# A nanobody interface with cyanobacterial nitrate reductase

The target is nitrate reductase from Cyanobacteriota, possibly a single domain of it.

Target sequence: MNLFSQSRPKPNLAALQQIKTWVYDLLKLDPDIGISVSQLQCKEPDCPPIETVITILSQPAQQYKIHKALDDVEQVDLIRLFQTE

Starting nanobody, numbered sequentially: QLQLVESGGGLVQAGGSMRLSCAASGTGFILGFGWHRQAPGKQRELVARIIAGLIRYDDSVKGRFTISRDNTKNTVYLQMNSLKVEDTAVYYCAAIWVDASSYKPEPPYWGQGTQVTVSS

Co-folded model of the target and the binder:
Amino acid sequence: MNLFSQSRPKPNLAALQQIKTWVYDLLKLDPDIGISVSQLQCKEPDCPPIETVITILSQPAQQYKIHKALDDVEQVDLIRLFQTE
Amino acid sequence: QLQLVESGGGLVQAGGSMRLSCAASGTGFILGFGWHRQAPGKQRELVARIIAGLIRYDDSVKGRFTISRDNTKNTVYLQMNSLKVEDTAVYYCAAIWVDASSYKPEPPYWGQGTQVTVSS
């Protein structure tokens, strides 16, 4: 009956901006390179139901996944993510 | 504390090849490495940088130089092919570092530099 019941809460804009700031600083990215941050449902087995996907719009594009809600991502998550190949 | 140990510089004829190496040791998180160079009378300039999966080259070295790293040894390499007299400089390794306690990015740690001289 309520057609709007499928909406998800929007991610905290401050948290989204914080993640972008951390990524630009950690990777020393050219400010002209865009970053997209999305929160998605994970459909894989043994995966938490929510994940954060970070896409760096370089050539070629780079994509990174963190198995946390966007609001729960910490700077150390990004550091560990980028430390590995 | 981070230590950088550079090797591989020297004298080479134009058209030749040379490989520089830089090994890092210490505590903290190394996200990447860079090679910079400083020719006499010029400012230090970026030659190549690798951070996570992102590689960047100065336009003057694209197609001739290749940066790579071995994360198991915290070592970065610069393979320099088709060397020109203009490539003569002191080459510096830099580590892109995050302090393990504060998780703040640190200023780059620099090696001592190694002279590369390309003769005609």

Every structure and binding outcome described here was computed rather than measured.

## The target's Lys28 loop and neighboring helices

The first mutant made two swaps in the starting binder, our initial template: Gly28Arg and Arg49Tyr. Gly28 had grazed target Gln83, and Arg49 had hydrogen-bonded to the backbone of target Lys28. With both introduced, predicted affinity fell. The complex could not be modelled reliably, so blaming the loss of that bond is only a guess.

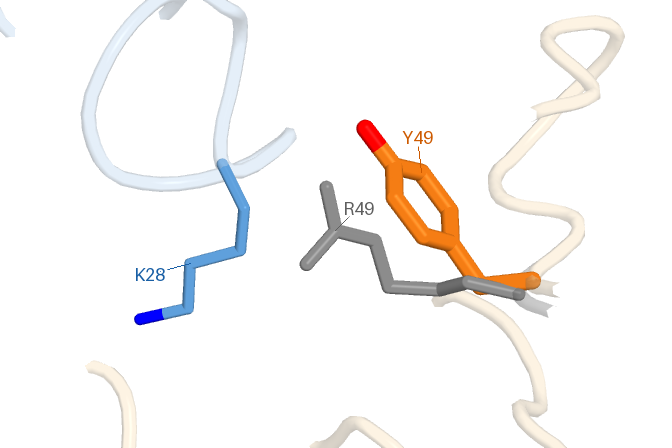
Arg49Tyr beside target Lys28, with the old side chain gray, the new one orange and target residues blue. These views use one predicted model apiece and draw its polar contacts as dashes; some don't hold up in repeat predictions, and the text doesn't count them.

Next came Gly28Ala, Leu31Lys and Tyr103Glu. Leu31 had rested on target Leu26 and Phe82, and Tyr103 on target Val76 and Ile79. The computed verdict was strongly destabilizing for binding. No trustworthy pose emerged, but placing charges against these hydrophobic patches was probably costly.

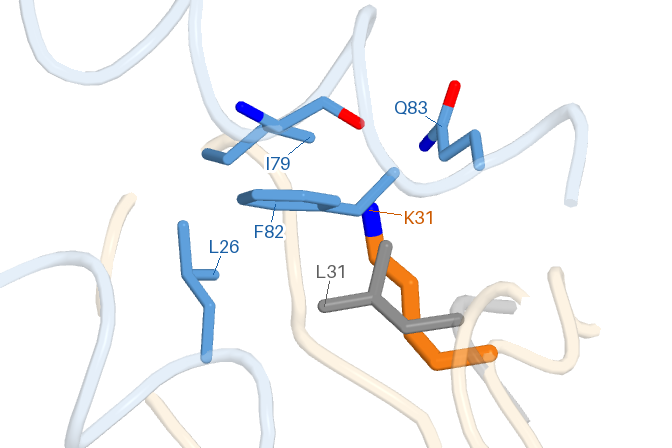
Leu31Lys with target Leu26, Ile79, Phe82 and Gln83.

Tyr103Leu and Glu106Gln changed that same CDR3 tyrosine and a glutamate with no steady partner. Predicted affinity went sharply up, and this mutant became the template. Leu103 lay against target Ile79 and made a backbone hydrogen bond to target Gln75, while Gln106 brushed target Lys28. In CDR2, Ala52 gained contact with target Tyr64 and Glu85, and Gly53 a backbone hydrogen bond to that tyrosine. The smaller leucine may have let the binder settle closer, though neither swap was tested alone.

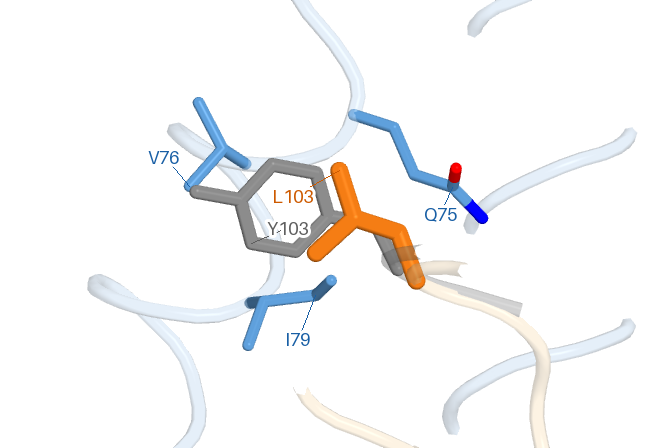
Tyr103Leu with target Gln75, Val76 and Ile79.

## CDR1 and the target's Ile79 helix

Phe29Ile, Ile96Pro and Ser101Glu came together. Phe29 had covered target Ile79 and Gln83, Ile96 had leaned on target Lys28, and Ser101 had no lasting contact. For predicted binding, this was a large step backward. Ile29 kept both partners and Glu101 stayed free, but Pro96 hardly reached the lysine, and binder contacts with target Phe82 and Tyr64 were lost. Proline may have distorted the base of CDR3.

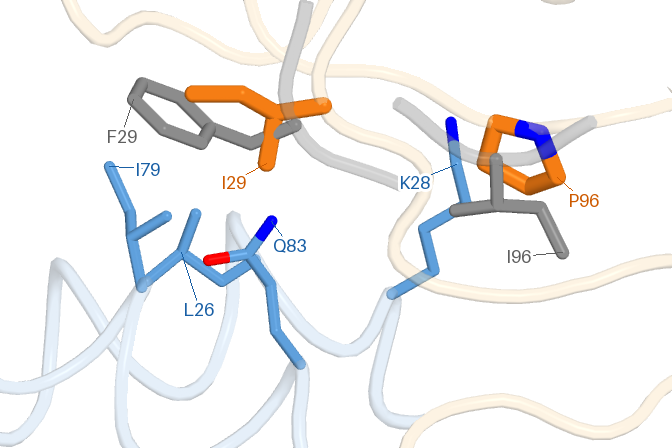
Phe29Ile and Ile96Pro with target Leu26, Lys28, Ile79 and Gln83.

Phe29Tyr, Ser102Thr and Leu103Gly altered two residues touching target Ile79 and an unengaged serine. Against the template, the mutant ranked far lower for predicted binding. Tyr29 preserved the old contacts and Thr102 found none, while Gly103 only skimmed target Gln75 and Ile79. Removing the leucine side chain likely left hydrophobic surface uncovered.

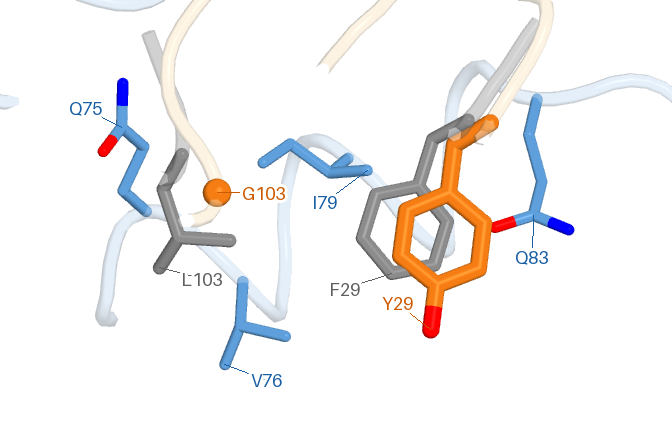
Phe29Tyr and Leu103Gly with target Gln75, Val76, Ile79 and Gln83.

The next mutant carried Phe29Leu, Gly53Asn and Leu103Ile. Phe29 and Leu103 had shared target Ile79, and Gly53 had bonded to target Tyr64. With these swaps, modelled affinity dropped. Binder Leu29 touched only target Gln83, Ile103 shifted to target Val76, and the backbone bonds from positions 53 and 103 disappeared. Shape apparently mattered as well as hydrophobicity.

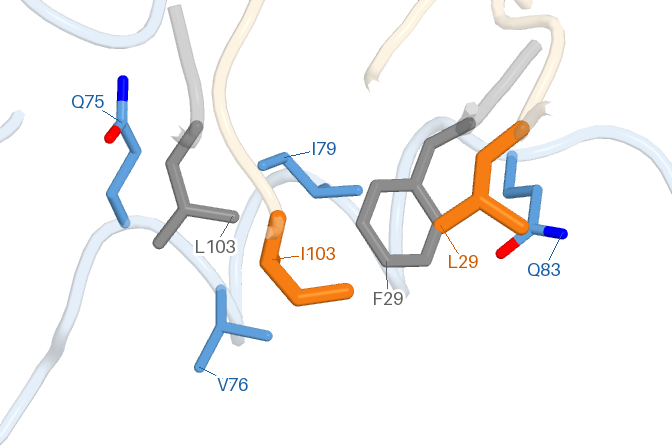
Leu103Ile and Phe29Leu with target Gln75, Val76, Ile79 and Gln83.

Phe29Ile was then paired with Leu54Val, whose leucine had contacted target Leu27, Ile56 and Gln62. The predicted effect on binding was about neutral, and the template stayed. Ile29 held target Ile79 and Gln83, while Val54 met target Leu29, Ile56 and Ser58. This packing may have offset the contacts CDR2 lost with target Tyr64 and Glu85.

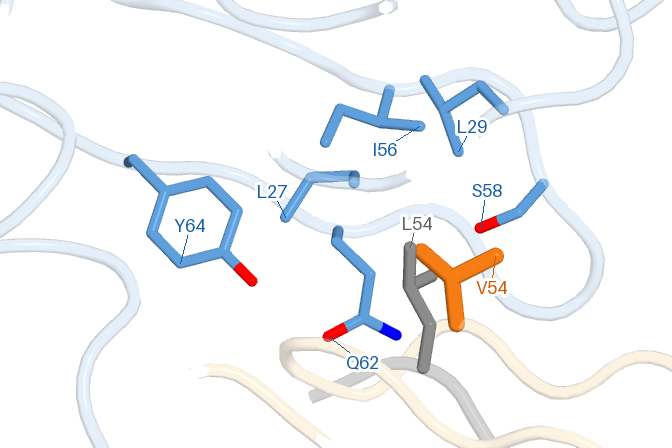
Leu54Val with target Leu27, Leu29, Ile56, Ser58, Gln62 and Tyr64.

Ile30Tyr and Val98Thr replaced a residue grazing target Gln83 and one resting on target Ile79. Expected affinity went steeply down, with no dependable pose. Added bulk at position 30 or a hydroxyl facing the target's isoleucine could have been responsible.

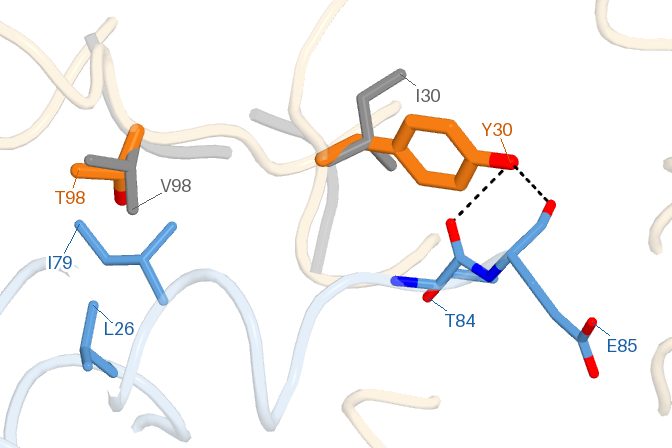
Ile30Tyr and Val98Thr with target Leu26, Ile79, Thr84 and Glu85.

## Around target residues 25 to 28

Phe29Tyr returned with Ile51Val and Pro105Glu. Phe29 had lain on the target's Ile79 helix, Ile51 on target Leu27 and Lys28, and Pro105 on target Asp25. In predicted binding, this was a major setback. Yet Tyr29 added a hydrogen bond to target Arg80, Glu105 formed a salt bridge with target Lys28, and Val51 retained target Leu27. These contacts explain the result poorly; perhaps CDR3 needed the proline's rigidity.

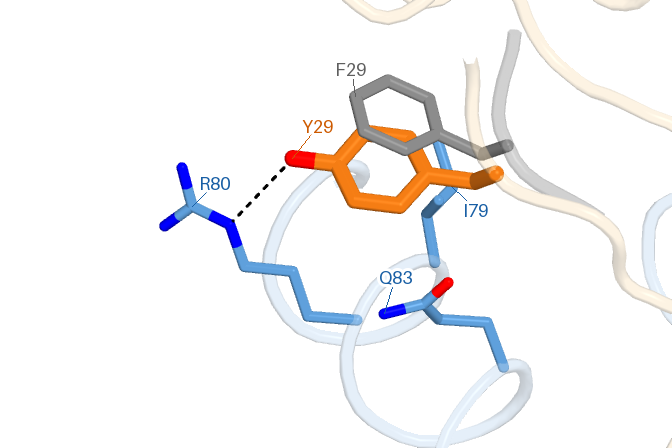
Phe29Tyr with target Ile79, Arg80 and Gln83.

Arg49Trp, Pro105Thr and Gln106Trp replaced the proline on target Asp25 and two residues lightly touching target Lys28. Compared with the template, computed binding ranked far lower. The binder could not be placed with confidence, possibly because two large rings crowded the target loop.

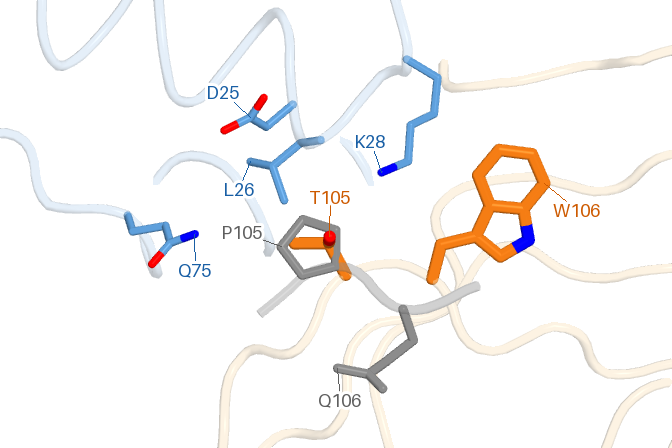
Pro105Thr and Gln106Trp with target Asp25, Leu26, Lys28 and Gln75.

Phe29Ile, Ile51Val and Ser101Glu were combined next. Phe29 had touched target Ile79 and Gln83, Ile51 target Leu27 and Lys28, and Ser101 nothing consistently. With these introduced, predicted affinity rose, and the mutant became the template. Ile29 kept both partners, Val51 kept only the leucine, and Glu101 remained free. Arg49 gained a hydrogen bond to the backbone of target Leu27, while Ala52 reached that leucine and made a backbone bond to target Tyr64. Gly53 and Leu103 lost their backbone bonds. The smaller side chains may have reseated CDR2. Each swap had appeared in a poorer mutant, a reminder that companions can mask a swap's value.

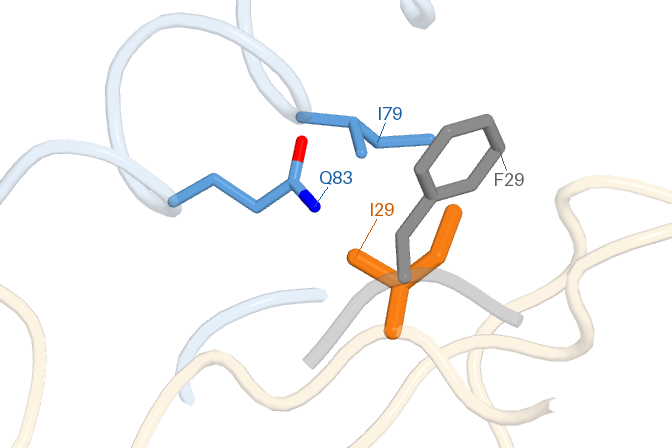
Phe29Ile with target Ile79 and Gln83.

## CDR2 and CDR3 across the target's strands and helices

Arg49Met, Gly53Arg and Leu54Trp reworked CDR2. Arg49 had bonded to the backbone of target Leu27 and Lys28, Gly53 had brushed target Gln62 and Glu85, and Leu54 had contacted target Ile56 and Gln62. The change was predicted to be strongly destabilizing for binding. Arg53 and Trp54 both hydrogen-bonded to target Tyr64, but Ala52 lost its hold there, and Met49 merely leaned on target Lys28. The new bulk probably displaced a better fit.

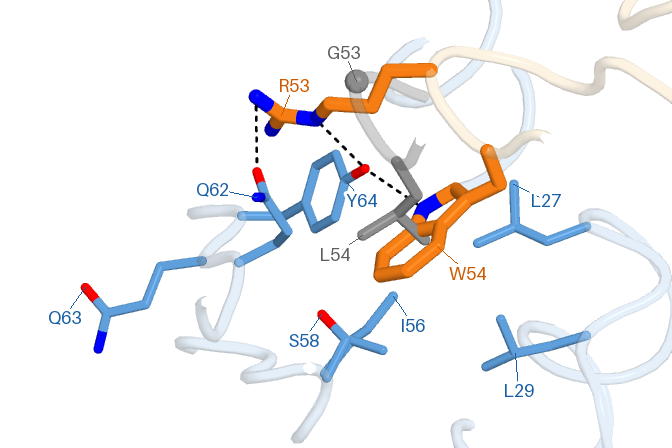
Leu54Trp and Gly53Arg with target residues including Leu27, Ile56, Gln62 and Tyr64.

Val51Ile, Leu103Glu and Gln106Pro followed. Val51 had touched target Leu27, Leu103 now spanned target Val76 and Ile79, and Gln106 had a backbone hydrogen bond to target Lys28. Computed affinity went far down, leaving no reliable pose. Glutamate again seemed ill-suited to the hydrophobic patch, and proline may have disrupted the backbone bond.

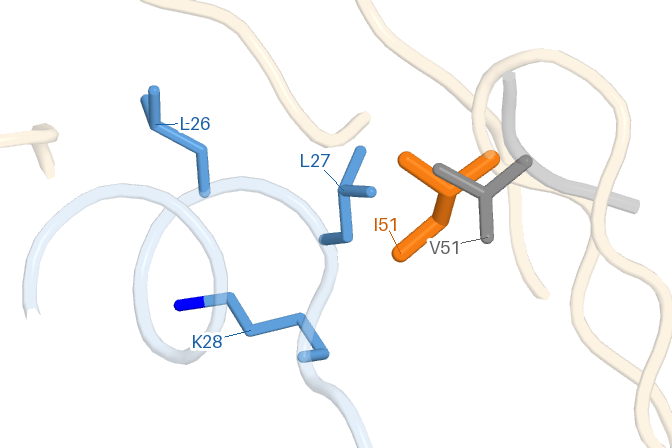
Val51Ile with target Leu26, Leu27 and Lys28.

Ile96Asp, Leu103Lys and Gln106Met changed residues that had met target Leu27, the Val76–Ile79 patch and Lys28, respectively. Predicted binding took a step backward. Asp96 formed a salt bridge with target Lys28 and Met106 kept the backbone bond, but Lys103 lost target Val76 and Val98 left target Ile79. The charge pair apparently could not repay the lost packing.

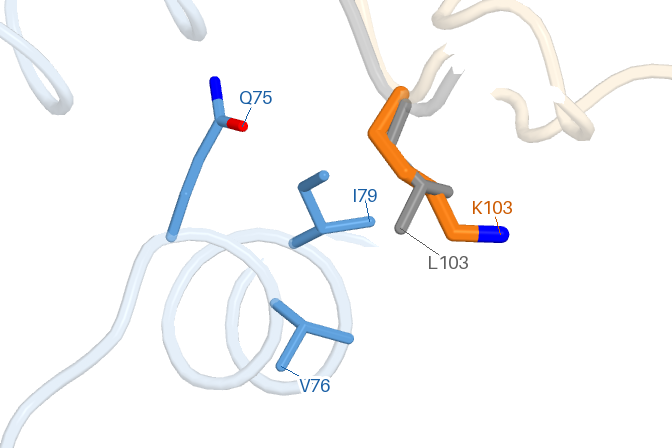
Leu103Lys with target Gln75, Val76 and Ile79.

Val51Ile and Leu103Gly enlarged the side chain on target Leu27 and removed the one on target Val76 and Ile79. Set against the template, the mutant ranked far lower for modelled binding. Gly103 scarcely reached the helix, and although Ile51 added target Lys28, Arg49 and Ala52 both lost target Leu27. Either swap could have contributed.

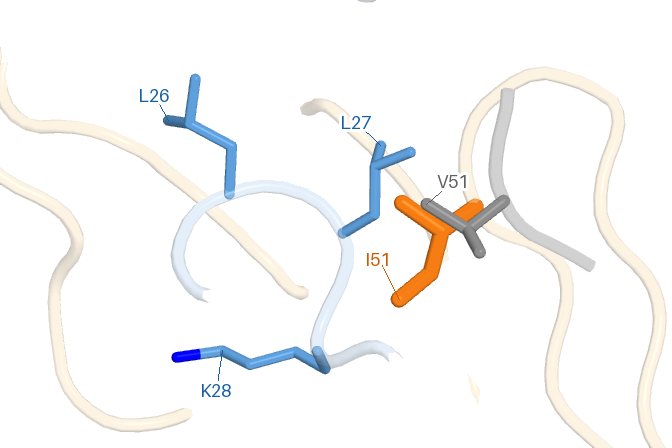
Val51Ile beside target Leu26, Leu27 and Lys28.

## Binder position 29 and the other loops

Ile29Phe and Val51Ile restored the original residues facing target Ile79 and Gln83 and target Leu27, leaving Glu101 in place. With both introduced, predicted affinity fell. Phe29 kept the same partners, but Arg49 lost its bond to target Leu27 and Ala52 its bond to target Tyr64. This suggested that the smaller pair, rather than Glu101 alone, had produced the earlier gain.

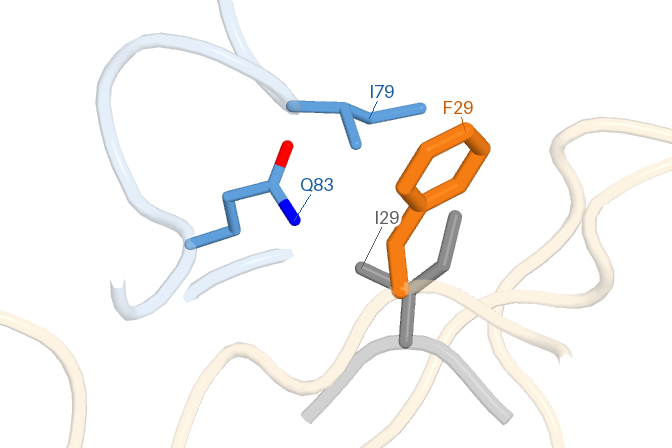
Ile29Phe with target Ile79 and Gln83.

Ile29Phe was also paired with Gly53Asn, whose glycine had skimmed target Gln62 and Glu85. The computed verdict was destabilizing for binding. Phe29 retained target Ile79 and Gln83, and Asn53 made a backbone bond to target Tyr64. However, Ala52 lost its own bond there, and binder Arg56 lost a salt bridge with target Asp30. CDR2 had probably shifted again.

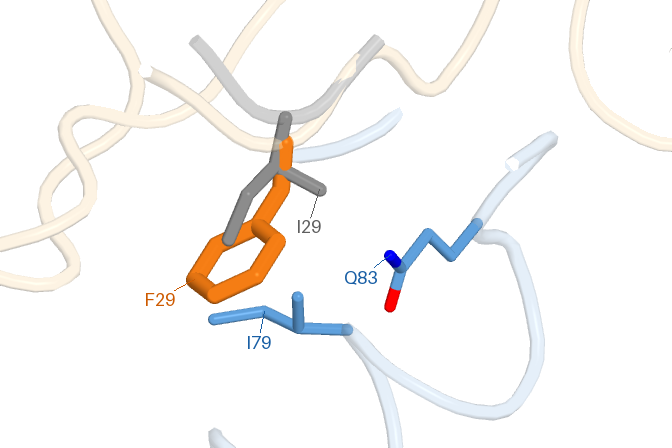
Ile29Phe beside target Ile79 and Gln83.

Ile29Leu, Pro105Tyr and Gln106Glu came together. Ile29 had touched target Ile79 and Gln83, Pro105 target Asp25 and Leu26, and Gln106 target Lys28. Predicted affinity went sharply down. Without a credible pose the cause remained uncertain, though every mutant lacking Pro105 fared far worse.

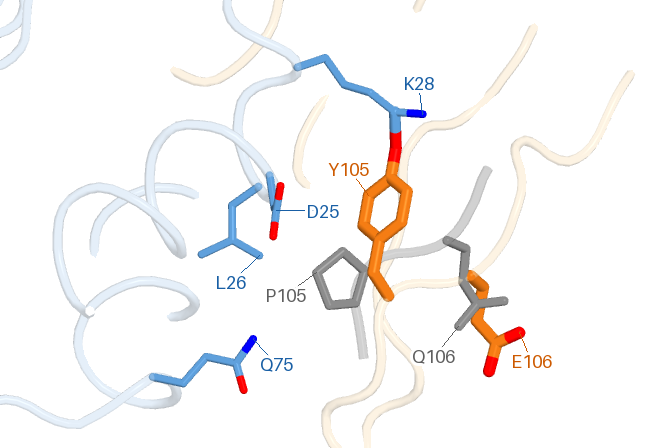
Pro105Tyr and Gln106Glu with target Asp25, Leu26, Lys28 and Gln75.

## The whole interface

The best design carried Phe29Ile, Ile51Val, Ser101Glu, Tyr103Leu and Glu106Gln, and its predicted binding was far better than the starting nanobody's.

Final sequence: QLQLVESGGGLVQAGGSMRLSCAASGTGIILGFGWHRQAPGKQRELVARIVAGLIRYDDSVKGRFTISRDNTKNTVYLQMNSLKVEDTAVYYCAAIWVDAESLKPQPPYWGQGTQVTVSS

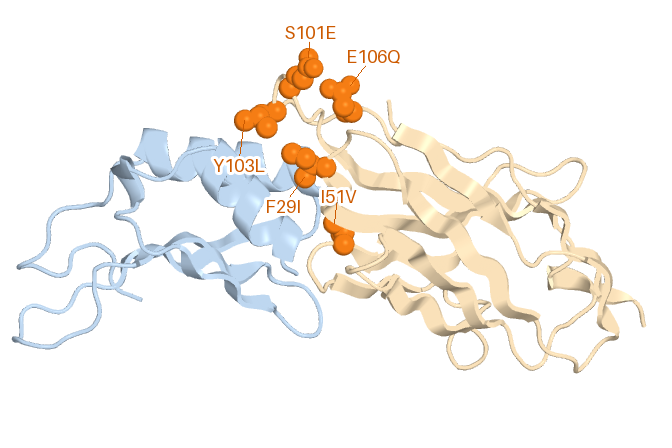
The final complex, with the target pale blue, the binder pale orange and side chains that differ from the start as orange spheres.

The predictions favored compact hydrophobic side chains on the target's helices. Binder Ile29, Val98 and Leu103 surrounded target Ile79, Leu31 covered target Leu26 and Phe82, and Pro105 rested on target Asp25 and Leu26. Binder Val51, Ala52 and Ile96 gathered on target Leu27, with small residues at 52 and 53 preferred near target Tyr64 and an aliphatic residue at 54 against target Ile56. The target's loop was met by polar contacts: binder Arg49 to the backbone of target Leu27 and Lys28, Gln106 through a backbone bond to that lysine, and Arg56 to target Asp30.

Because swaps came in groups, preferences at single positions remain inferences. Still, the predictions disfavored charge or glycine at binder position 103, polar replacements at 31, 96 and 98, added bulk at 53, and the loss of Arg49 or Pro105. They also gave little reason to trade close hydrophobic packing for a new salt bridge or hydrogen bond.